Client: The target is a type II toxin-antitoxin system RelE/ParE family toxin from Rhodospirillales: MAAVVIRPRAESDLRSIWRFIAADNPVAATAVYQTLRRRIDSLGDIPRLGPRRDDVKPGYRCLVEGAYLILYRLAPDGEGPVEVVEIVRVIDGRRHLSRLV

The starting antibody Fv, numbered sequentially along each chain, is: VH: QVQLVQSGAEVKKPGSSVKVSCKASGGTFGDDDVGWVRQAPGQGLEWVGSVSTLFLTTNYARKFQGRVTITADKSSNIAYMELTSLRFEDTAVYYCARARFHDSSDFLSDGQYYMDVWGQGTTVTVSS VL: QSALTQPPSASGSPGQSVTISCTGTYNDIGGSNYFSWYQQHAGKVPKLMIFEDSKRFSGVPDRFSGSKSGNTASLTVSGLQAEDEADYYCSSNLGIIDPIVFGGGTKLTVL

Co-folded model of the target and the binder:
Amino acid sequence: MAAVVIRPRAESDLRSIWRFIAADNPVAATAVYQTLRRRIDSLGDIPRLGPRRDDVKPGYRCLVEGAYLILYRLAPDGEGPVEVVEIVRVIDGRRHLSRLV
Amino acid sequence: QVQLVQSGAEVKKPGSSVKVSCKASGGTFGDDDVGWVRQAPGQGLEWVGSVSTLFLTTNYARKFQGRVTITADKSSNIAYMELTSLRFEDTAVYYCARARFHDSSDFLSDGQYYMDVWGQGTTVTVSS
Amino acid sequence: QSALTQPPSASGSPGQSVTISCTGTYNDIGGSNYFSWYQQHAGKVPKLMIFEDSKRFSGVPDRFSGSKSGNTASLTVSGLQAEDEADYYCSSNLGIIDPIVFGGGTKLTVL
């Protein structure tokens, strides 16, 4: 199974998502975080689940979870076994979709 | 103003373990990370690892992977660093610090962790 | 070894300017990174001086300034004073795996 690594910026994204929801509903905020985390962790089993987004940056992939987009990359990149899944960003697709172009 | 107060100095034998505490007073950690930095006598600063007080997730420097465990108890505002299988070269002052993250304005770039509040340090001496 | 390279020492006379460099060995993967600078007087805890390459932390005199070009950060101390004698550490997240990396430190001596 591939190791899943969350980059500092993606960790910050998760904190921002939590804070935004938790302003009104901390229980819902934690539930969203846990859902995103489970989706991220599942990439260890199926690293290529998200389609390629080479238009964003060569080798990058994007996985949808609800309203959120998980941007990630693989190491090694290619067709062989994947050792690492690196989570680069976790963004609200409704608010940040234009930044992917 | 938040202050970080660490547990007292420790003298340990090789092969043993040490657990250092870091308590926030005059405030809380909030949702900031707690980082651990060590400094051997006459040497530079070395990052050991960190814990998210919000999510309780950890990051350890590669050098310490497998020997360090960093935890936090959000309800008590105490973070801990435990280092096992101690060696003479683990003799150092161990600092805790509040770590904050500033996002990059560049979409694909990271931001920066910075440590704005530091504990007083805990001297750990490993000797026979 | 540290991925951030600093000169081991620097010196200047009172009133002069001194610049301490910090160069990453990081490749182009991962984009640009921010640098921070910490001051540590002998026997004291480190203090944050500069973050985001050039922003002074609260209470830091404006004679301390930071800049960056490429993967090289610079800390400049103008109007050098005796109390500026200390060790200075840069920090960044240049490693993909390690979110916090310190340089080896620079001992600044005021002549």
């Amino acid at each position: 199974m591939a190791a899943v690594v969350i980059r500092p910026r993606a960790e910050s994204d998760l904190r921002s998502i939590w804070r935004f929801i938790a302003a009104d509903n901390p229980v819902a905020a934690t539930a969203v975080y846990q859902t995103l985390r489970r989706r991220i962790d599942s990439l260890g089993d199926i690293p290529r689940l998200g389609p390629r987004r080479d238009d964003v940056k060569p080798g990058y992939r994007c996985l949808v979870e609800g309203a959120y987009l998980i941007l990630y990359r693989l190491a090694p990149d290619g067709e062989g076994p994947v050792e690492v899944v690196e989570i680069v960003r976790v963004i609200d697709g409704r608010r940040h979709l234009s930044r992917l172009v | 103003q938040v202050q970080l107060v660490q547990s007292g100095a420790e003298v340990k034998k090789p092969g043993s373990s040490v657990k250092v505490s870091c308590k926030a007073s005059g405030g809380t950690f909030g949702d900031d990370d707690v980082g651990w930095v060590r400094q051997a006598p006459g040497q530079g600063l070395e990052w050991v690892g960190s814990v998210s007080t919000l999510f309780l997730t950890t990051n350890y420097a590669r050098k310490f992977q497998g020997r360090v465990t960093i935890t936090a108890d959000k309800s008590s505002n105490i973070a801990y660093m435990e280092l096992t299988s101690l060696r003479f070269e683990d003799t150092a002052v161990y600092y805790c610090a509040r770590a904050r993250f500033h996002d990059s304005s560049d979409f694909l770039s990271d931001g920066q962790y910075y440590m704005d509040v530091w504990g007083q340090g805990t001297t750990v001496t490993v000797s026979s | 070894q540290s991925a951030l390279t600093q000169p081991p020492s620097a010196s200047g006379s009172p009133g002069q300017s001194v610049t301490i460099s910090c160069t990453g060995t990081y490749n182009d993967i991962g984009g640009s990174n921010y640098f921070s600078w910490y001051q540590q007087h002998a026997g004291k805890v480190p203090k944050l001086m500069i973050f985001e390459d050039s922003k002074r932390f609260s209470g830091v005199p404006d004679r301390f300034s930071g800049s960056k070009s490429g993967n090289t950060a610079s800390l400049t101390v103008s109007g050098l004073q005796a109390e500026d004698e200390a060790d200075y550490y840069c920090s960044s997240n240049l490693g993909i795996i390690d979110p916090i990396v310190f340089g080896g430190g620079t001992k600044l001596t005021v002549l």

Consultant: All structures and outcomes here are computed, and real binding may differ.

Client: In the first trial, would VH S52R be a predicted gain or loss for binding?

Consultant: A large loss. S52 has no steady contact. Arginine reaches target E11 but sits near target R15, probably causing repulsion, and VH D110 loses its salt bridge to target R7.

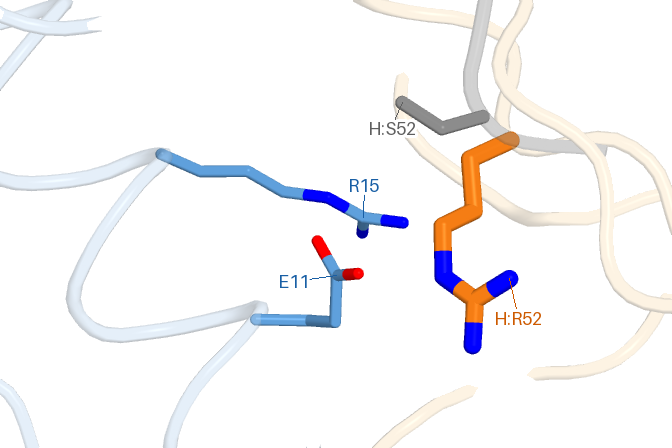
VH S52R beside target E11 and R15, with the old side chain gray, the new one orange and target residues blue. In every panel, a dashed line is a polar contact in that particular model; some don't hold up in repeat predictions, and the text doesn't count them.

Client: What's the predicted effect of VH F55L, F101Y and D110F?

Consultant: Negative. F55 lies against target L14, R15, W18 and Y33; leucine reaches only the last two. Y101 keeps phenylalanine's contacts, while F110 trades the target R7 salt bridge for packing. Either the smaller side chain or the missing charge could be responsible.

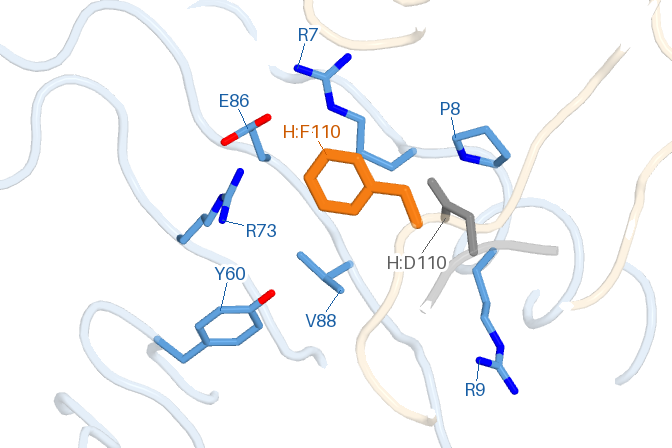
VH D110F among target R7, R9, R73 and V88.

Client: Does VH S109H make this a weaker binder in the model?

Consultant: Yes, weaker. Both residues make a backbone hydrogen bond with target R9, so the contacts don't explain it.

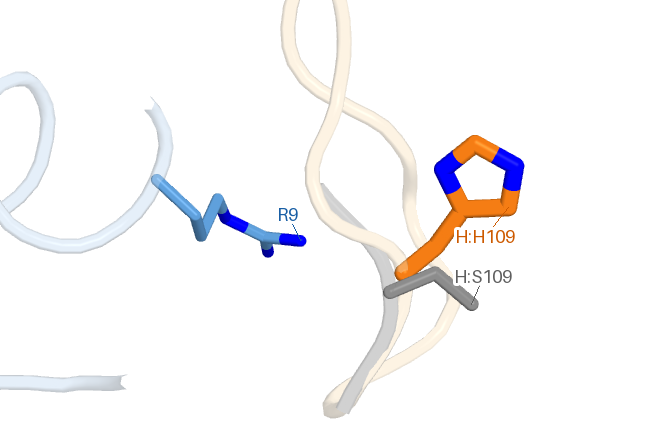
VH S109H beside target R9.

Client: Would VH D33E, F55H and D110Y be a predicted gain or loss?

Consultant: A large loss, with no reliable placement on the target. D33 and D110 normally pair with target R15 and R7, and F55 covers a largely hydrophobic patch. All three are altered, so none can be singled out.

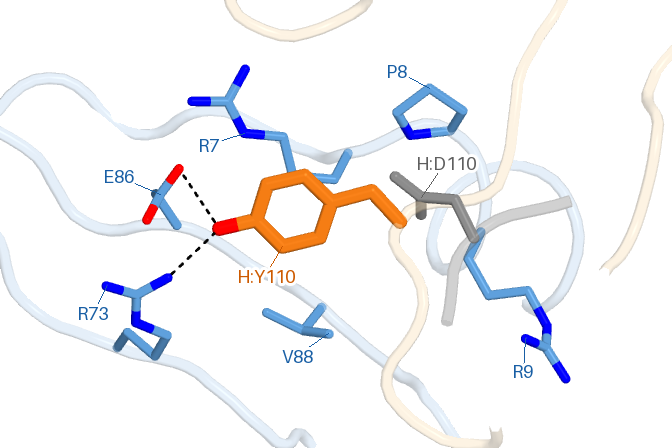
VH D110Y with target R7, P8 and R9.

Client: What's the expected effect of VH F55I and F101G with VL I29Y?

Consultant: Strongly negative, and the binding position becomes uncertain. Two aromatic rings disappear, including F101's against target P8, R9 and S12, which plausibly matters. VL I29 only grazes target R73 beforehand.

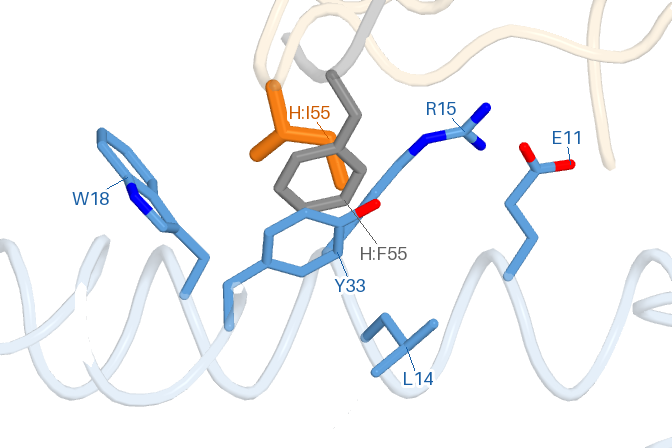
VH F55I with target L14, R15, W18 and Y33.

Client: I wonder whether VH F101M alone weakens predicted binding.

Consultant: It does. Methionine keeps target P8 and S12 but loses R9, as does the salt bridge from VH D103. A new VL I29 backbone hydrogen bond to target R73 apparently cannot compensate. A flat ring may support R9 better.

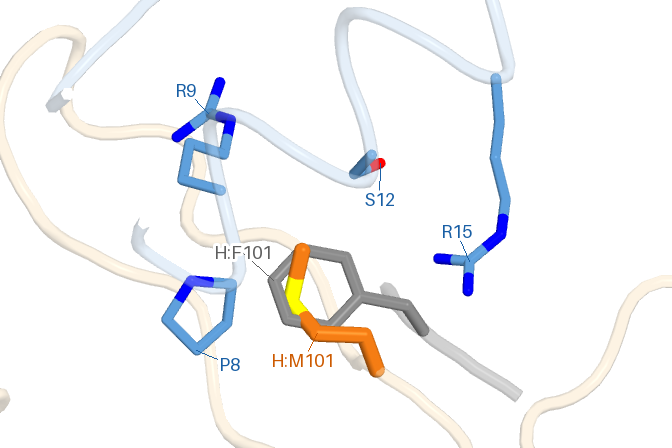
VH F101M with target P8, R9 and S12.

Client: Would VH F107Y, D110E and Y113D be a modelled gain or loss?

Consultant: A large loss, without a dependable pose. In the starting design, F107 nestles against target R89, I91, R99 and L100, while D110 and Y113 touch target P8. Added polarity or the longer acid might disturb these fits.

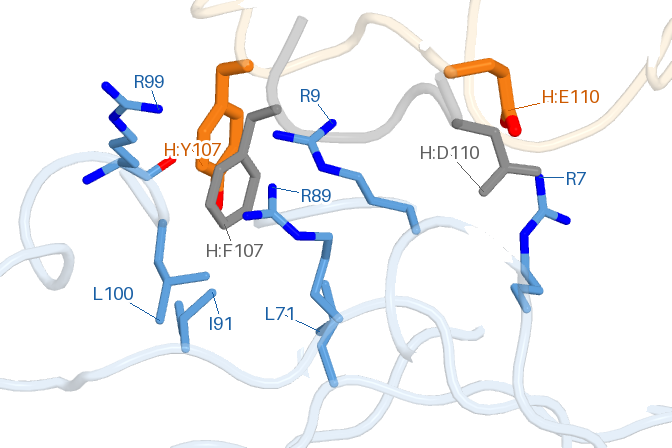
VH F107Y and D110E near target R7, R9, R89 and I91, with the variant laid onto the earlier pose.

Client: And the predicted effect of VH F107Y and Y113D with VL I96Y?

Consultant: Strongly negative, again with no trustworthy placement. VL I96 originally just brushes target R7 and E86. D110 is intact here, so suspicion falls on the two shared swaps, without separating them.

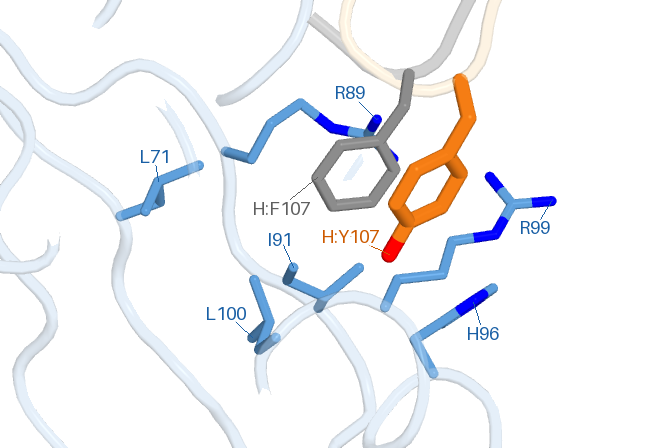
VH F107Y with target L71, R89, I91 and L100.

Client: Are VH S104F, F107M and Y113E expected to make a weaker binder?

Consultant: Yes, much weaker, and the model cannot settle on a pose. S104 has a backbone hydrogen bond with target R9, where extra bulk might crowd the loop. The rings at 107 and 113 also go, so the cause is unresolved.

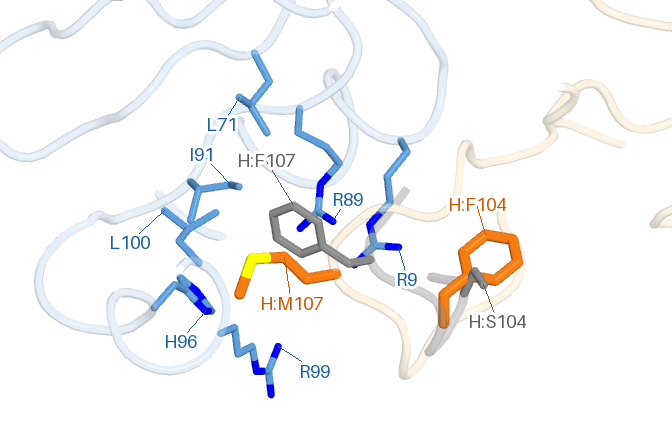
VH F107M and S104F near target R9, R89 and I91.

Client: Would VH Y113F be a predicted gain or loss?

Consultant: A large loss. Tyrosine rests on target P8, whereas phenylalanine hardly reaches it, although VL I96 gains contact with target V84. The hydroxyl may help position the ring, but the contacts don't fully explain so large a drop.

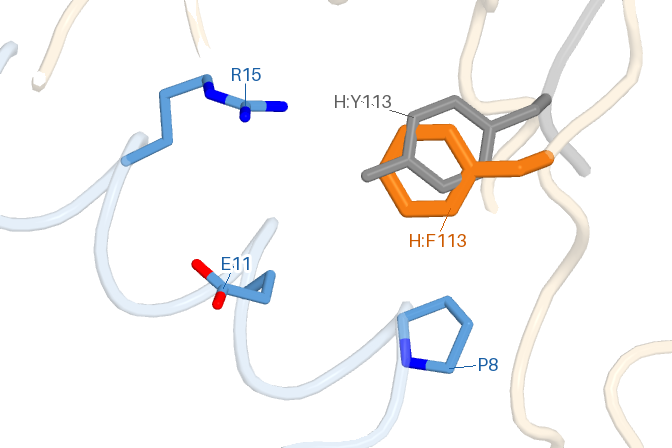
VH Y113F with target P8, E11 and R15.

Client: What's the computed effect of VH F107Q and D110W with VL P99E?

Consultant: Strongly negative. The antibody sits differently: Q107 leaves the target's R89 patch and skims S16, W110 meets target D13 instead of R7, and VL 99 moves from grazing target P8 to grazing K57. Losing both a hydrophobic anchor and an acid may unseat it.

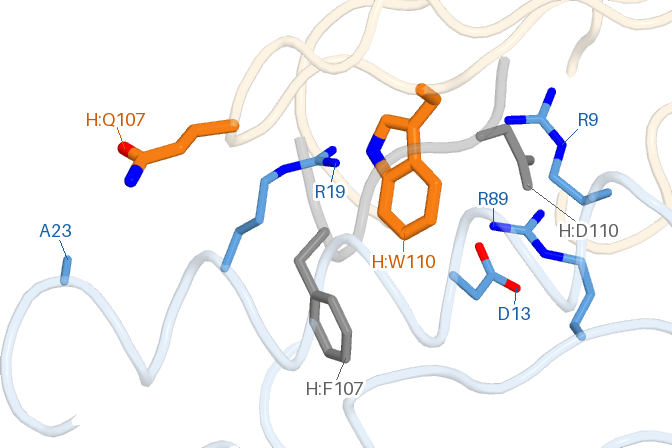
VH D110W and F107Q near target R9, D13 and R89, with the old binder laid onto the variant's pose.

Client: Could you tell me whether VH D103E weakens predicted binding?

Consultant: Not weaker; stronger, in fact, and this becomes the best design so far. Glutamate keeps the hydrogen bond to target S12 and the packing on R9, and now packs on S12 too. Its extra reach seems to outweigh nearby target D13 and two lost salt bridges, its own to R9 and VH D110's to R7.

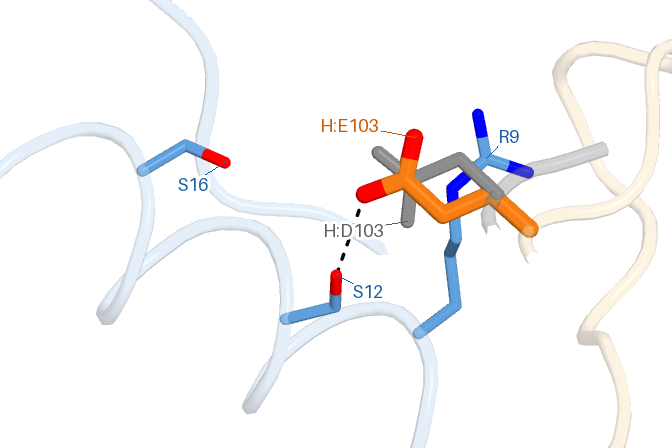
VH D103E with target R9, S12 and S16.

Client: On that design, would VH F55E be a predicted gain or loss?

Consultant: A large loss. Of the target's L14, R15, W18 and Y33, only Y33 stays in contact, and VH E103 stops packing on target S12. This patch appears to need a broad nonpolar ring, even with an arginine nearby.

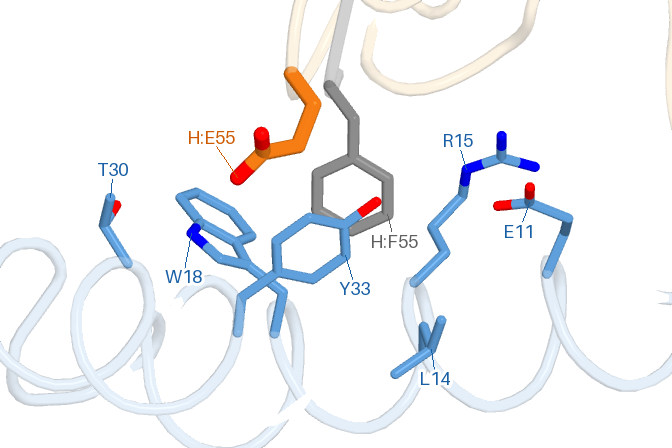
VH F55E with target L14, R15, W18 and Y33.

Client: What's the expected effect of VH F107S and L108E with VL G30S?

Consultant: Strongly negative. S107 gives up target R89, I91 and L100 for a backbone hydrogen bond with R9, and E108 leaves target V56, K57 and Y60. VL 30 remains marginal. The antibody shifts and VH D31 loses its salt bridge to target R19, suggesting that the hydrophobic pair holds the pose.

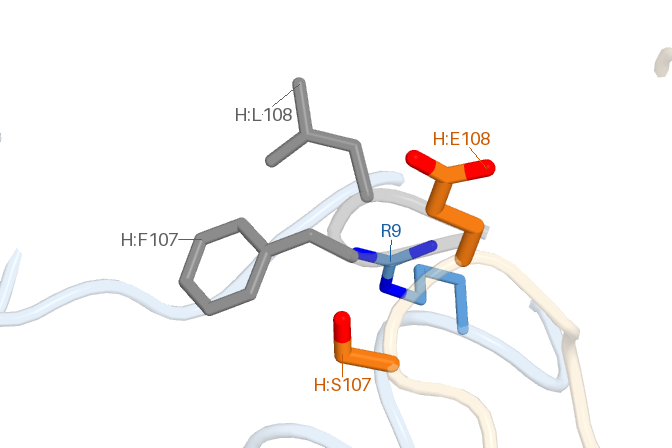
VH F107S and L108E near target R9, with the old binder laid onto the variant's pose.

Client: Do VH S52N and L108W with VL G31Y weaken binding in the model?

Consultant: No, they strengthen it, and all three join the best design so far. W108 keeps leucine's packing on target V56, K57 and Y60 and adds L71. VL Y31 lies against target R7, where glycine had no steady contact, and neutral N52 lightly touches target E11 and R15. VH D110 regains its R7 salt bridge. Fuller packing probably helps, though the credit can't be divided.

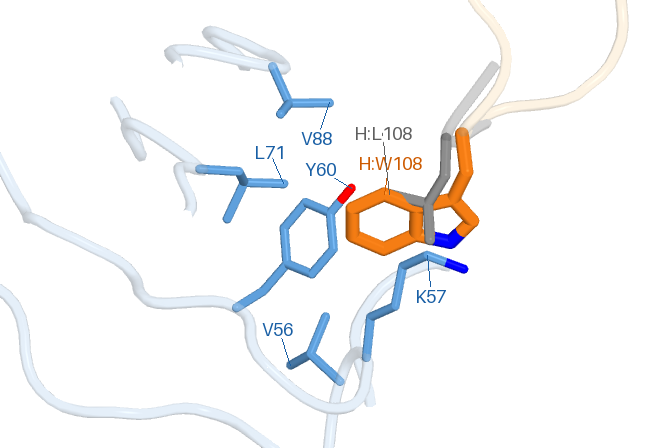
VH L108W with target V56, K57, Y60, L71 and V88.

Client: Would VL Y31W then be a predicted gain or loss?

Consultant: Neither one, so tyrosine stays. Tryptophan keeps target R7, adds V88 and hydrogen-bonds to Y60. However, VH F107 loses target R99 and VH D110 loses a backbone hydrogen bond with target R9, so the changes may cancel.

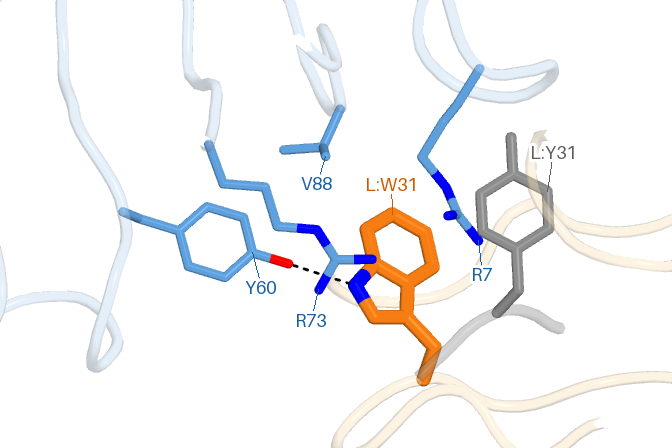
VL Y31W with target R7, Y60 and V88, with the old binder laid onto the variant's pose.

Client: What's the predicted effect of VH D106E and S109G with VL S32D?

Consultant: Positive, and all three are kept. VH 106 and 109 retain their backbone hydrogen bonds with target R9, and VL 32 has no steady contact before or after. The contacts don't explain the gain; glycine might ease the loop's turn, or added negative charge might suit this arginine-rich surface.

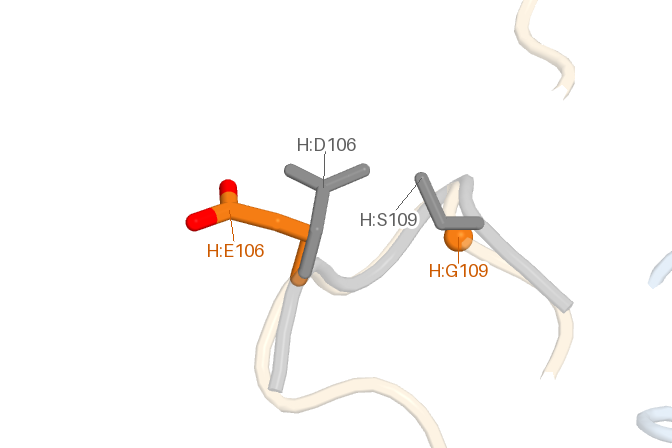
VH S109G and D106E, with no target residue close enough to be drawn.

Client: Which design is best overall?

Consultant: The one carrying VH S52N, D103E, D106E, L108W and S109G with VL G31Y and S32D. It is predicted to bind far better than the start, with a confidently modelled interface: VH: QVQLVQSGAEVKKPGSSVKVSCKASGGTFGDDDVGWVRQAPGQGLEWVGSVNTLFLTTNYARKFQGRVTITADKSSNIAYMELTSLRFEDTAVYYCARARFHESSEFWGDGQYYMDVWGQGTTVTVSS VL: QSALTQPPSASGSPGQSVTISCTGTYNDIGYDNYFSWYQQHAGKVPKLMIFEDSKRFSGVPDRFSGSKSGNTASLTVSGLQAEDEADYYCSSNLGIIDPIVFGGGTKLTVL

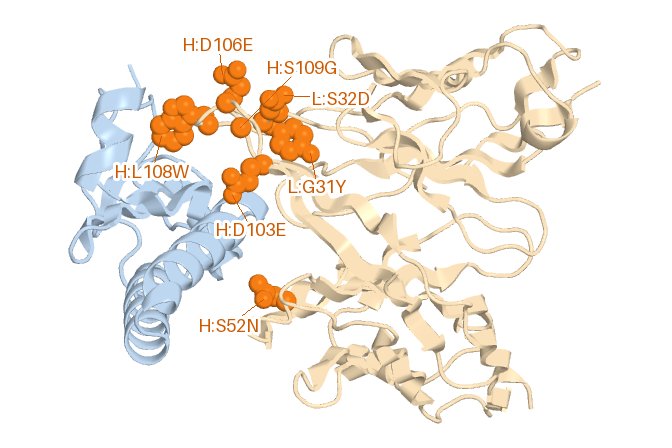
The final complex, target pale blue and binder pale orange, with side chains that differ from the start as orange spheres.

Client: What does this target want from a binder?

Consultant: The predictions favor aromatic anchors: VH F55 on the target's W18 patch, F101 on P8, R9 and S12, and Y113, hydroxyl included, on P8. VH F107 against target R89 and I91 and W108 around Y60 also look important, though neither is tested alone. At VL 31, tyrosine or tryptophan suits target R7.

They also favor acids at VH 31, 33 and 110 facing target R19, R15 and R7, glutamate at VH 103 reaching target S12, and a CDR-H3 backbone that hydrogen-bonds with target R9. They argue against arginine at VH 52, histidine at VH 109, and trading the aromatic anchors for smaller or charged side chains.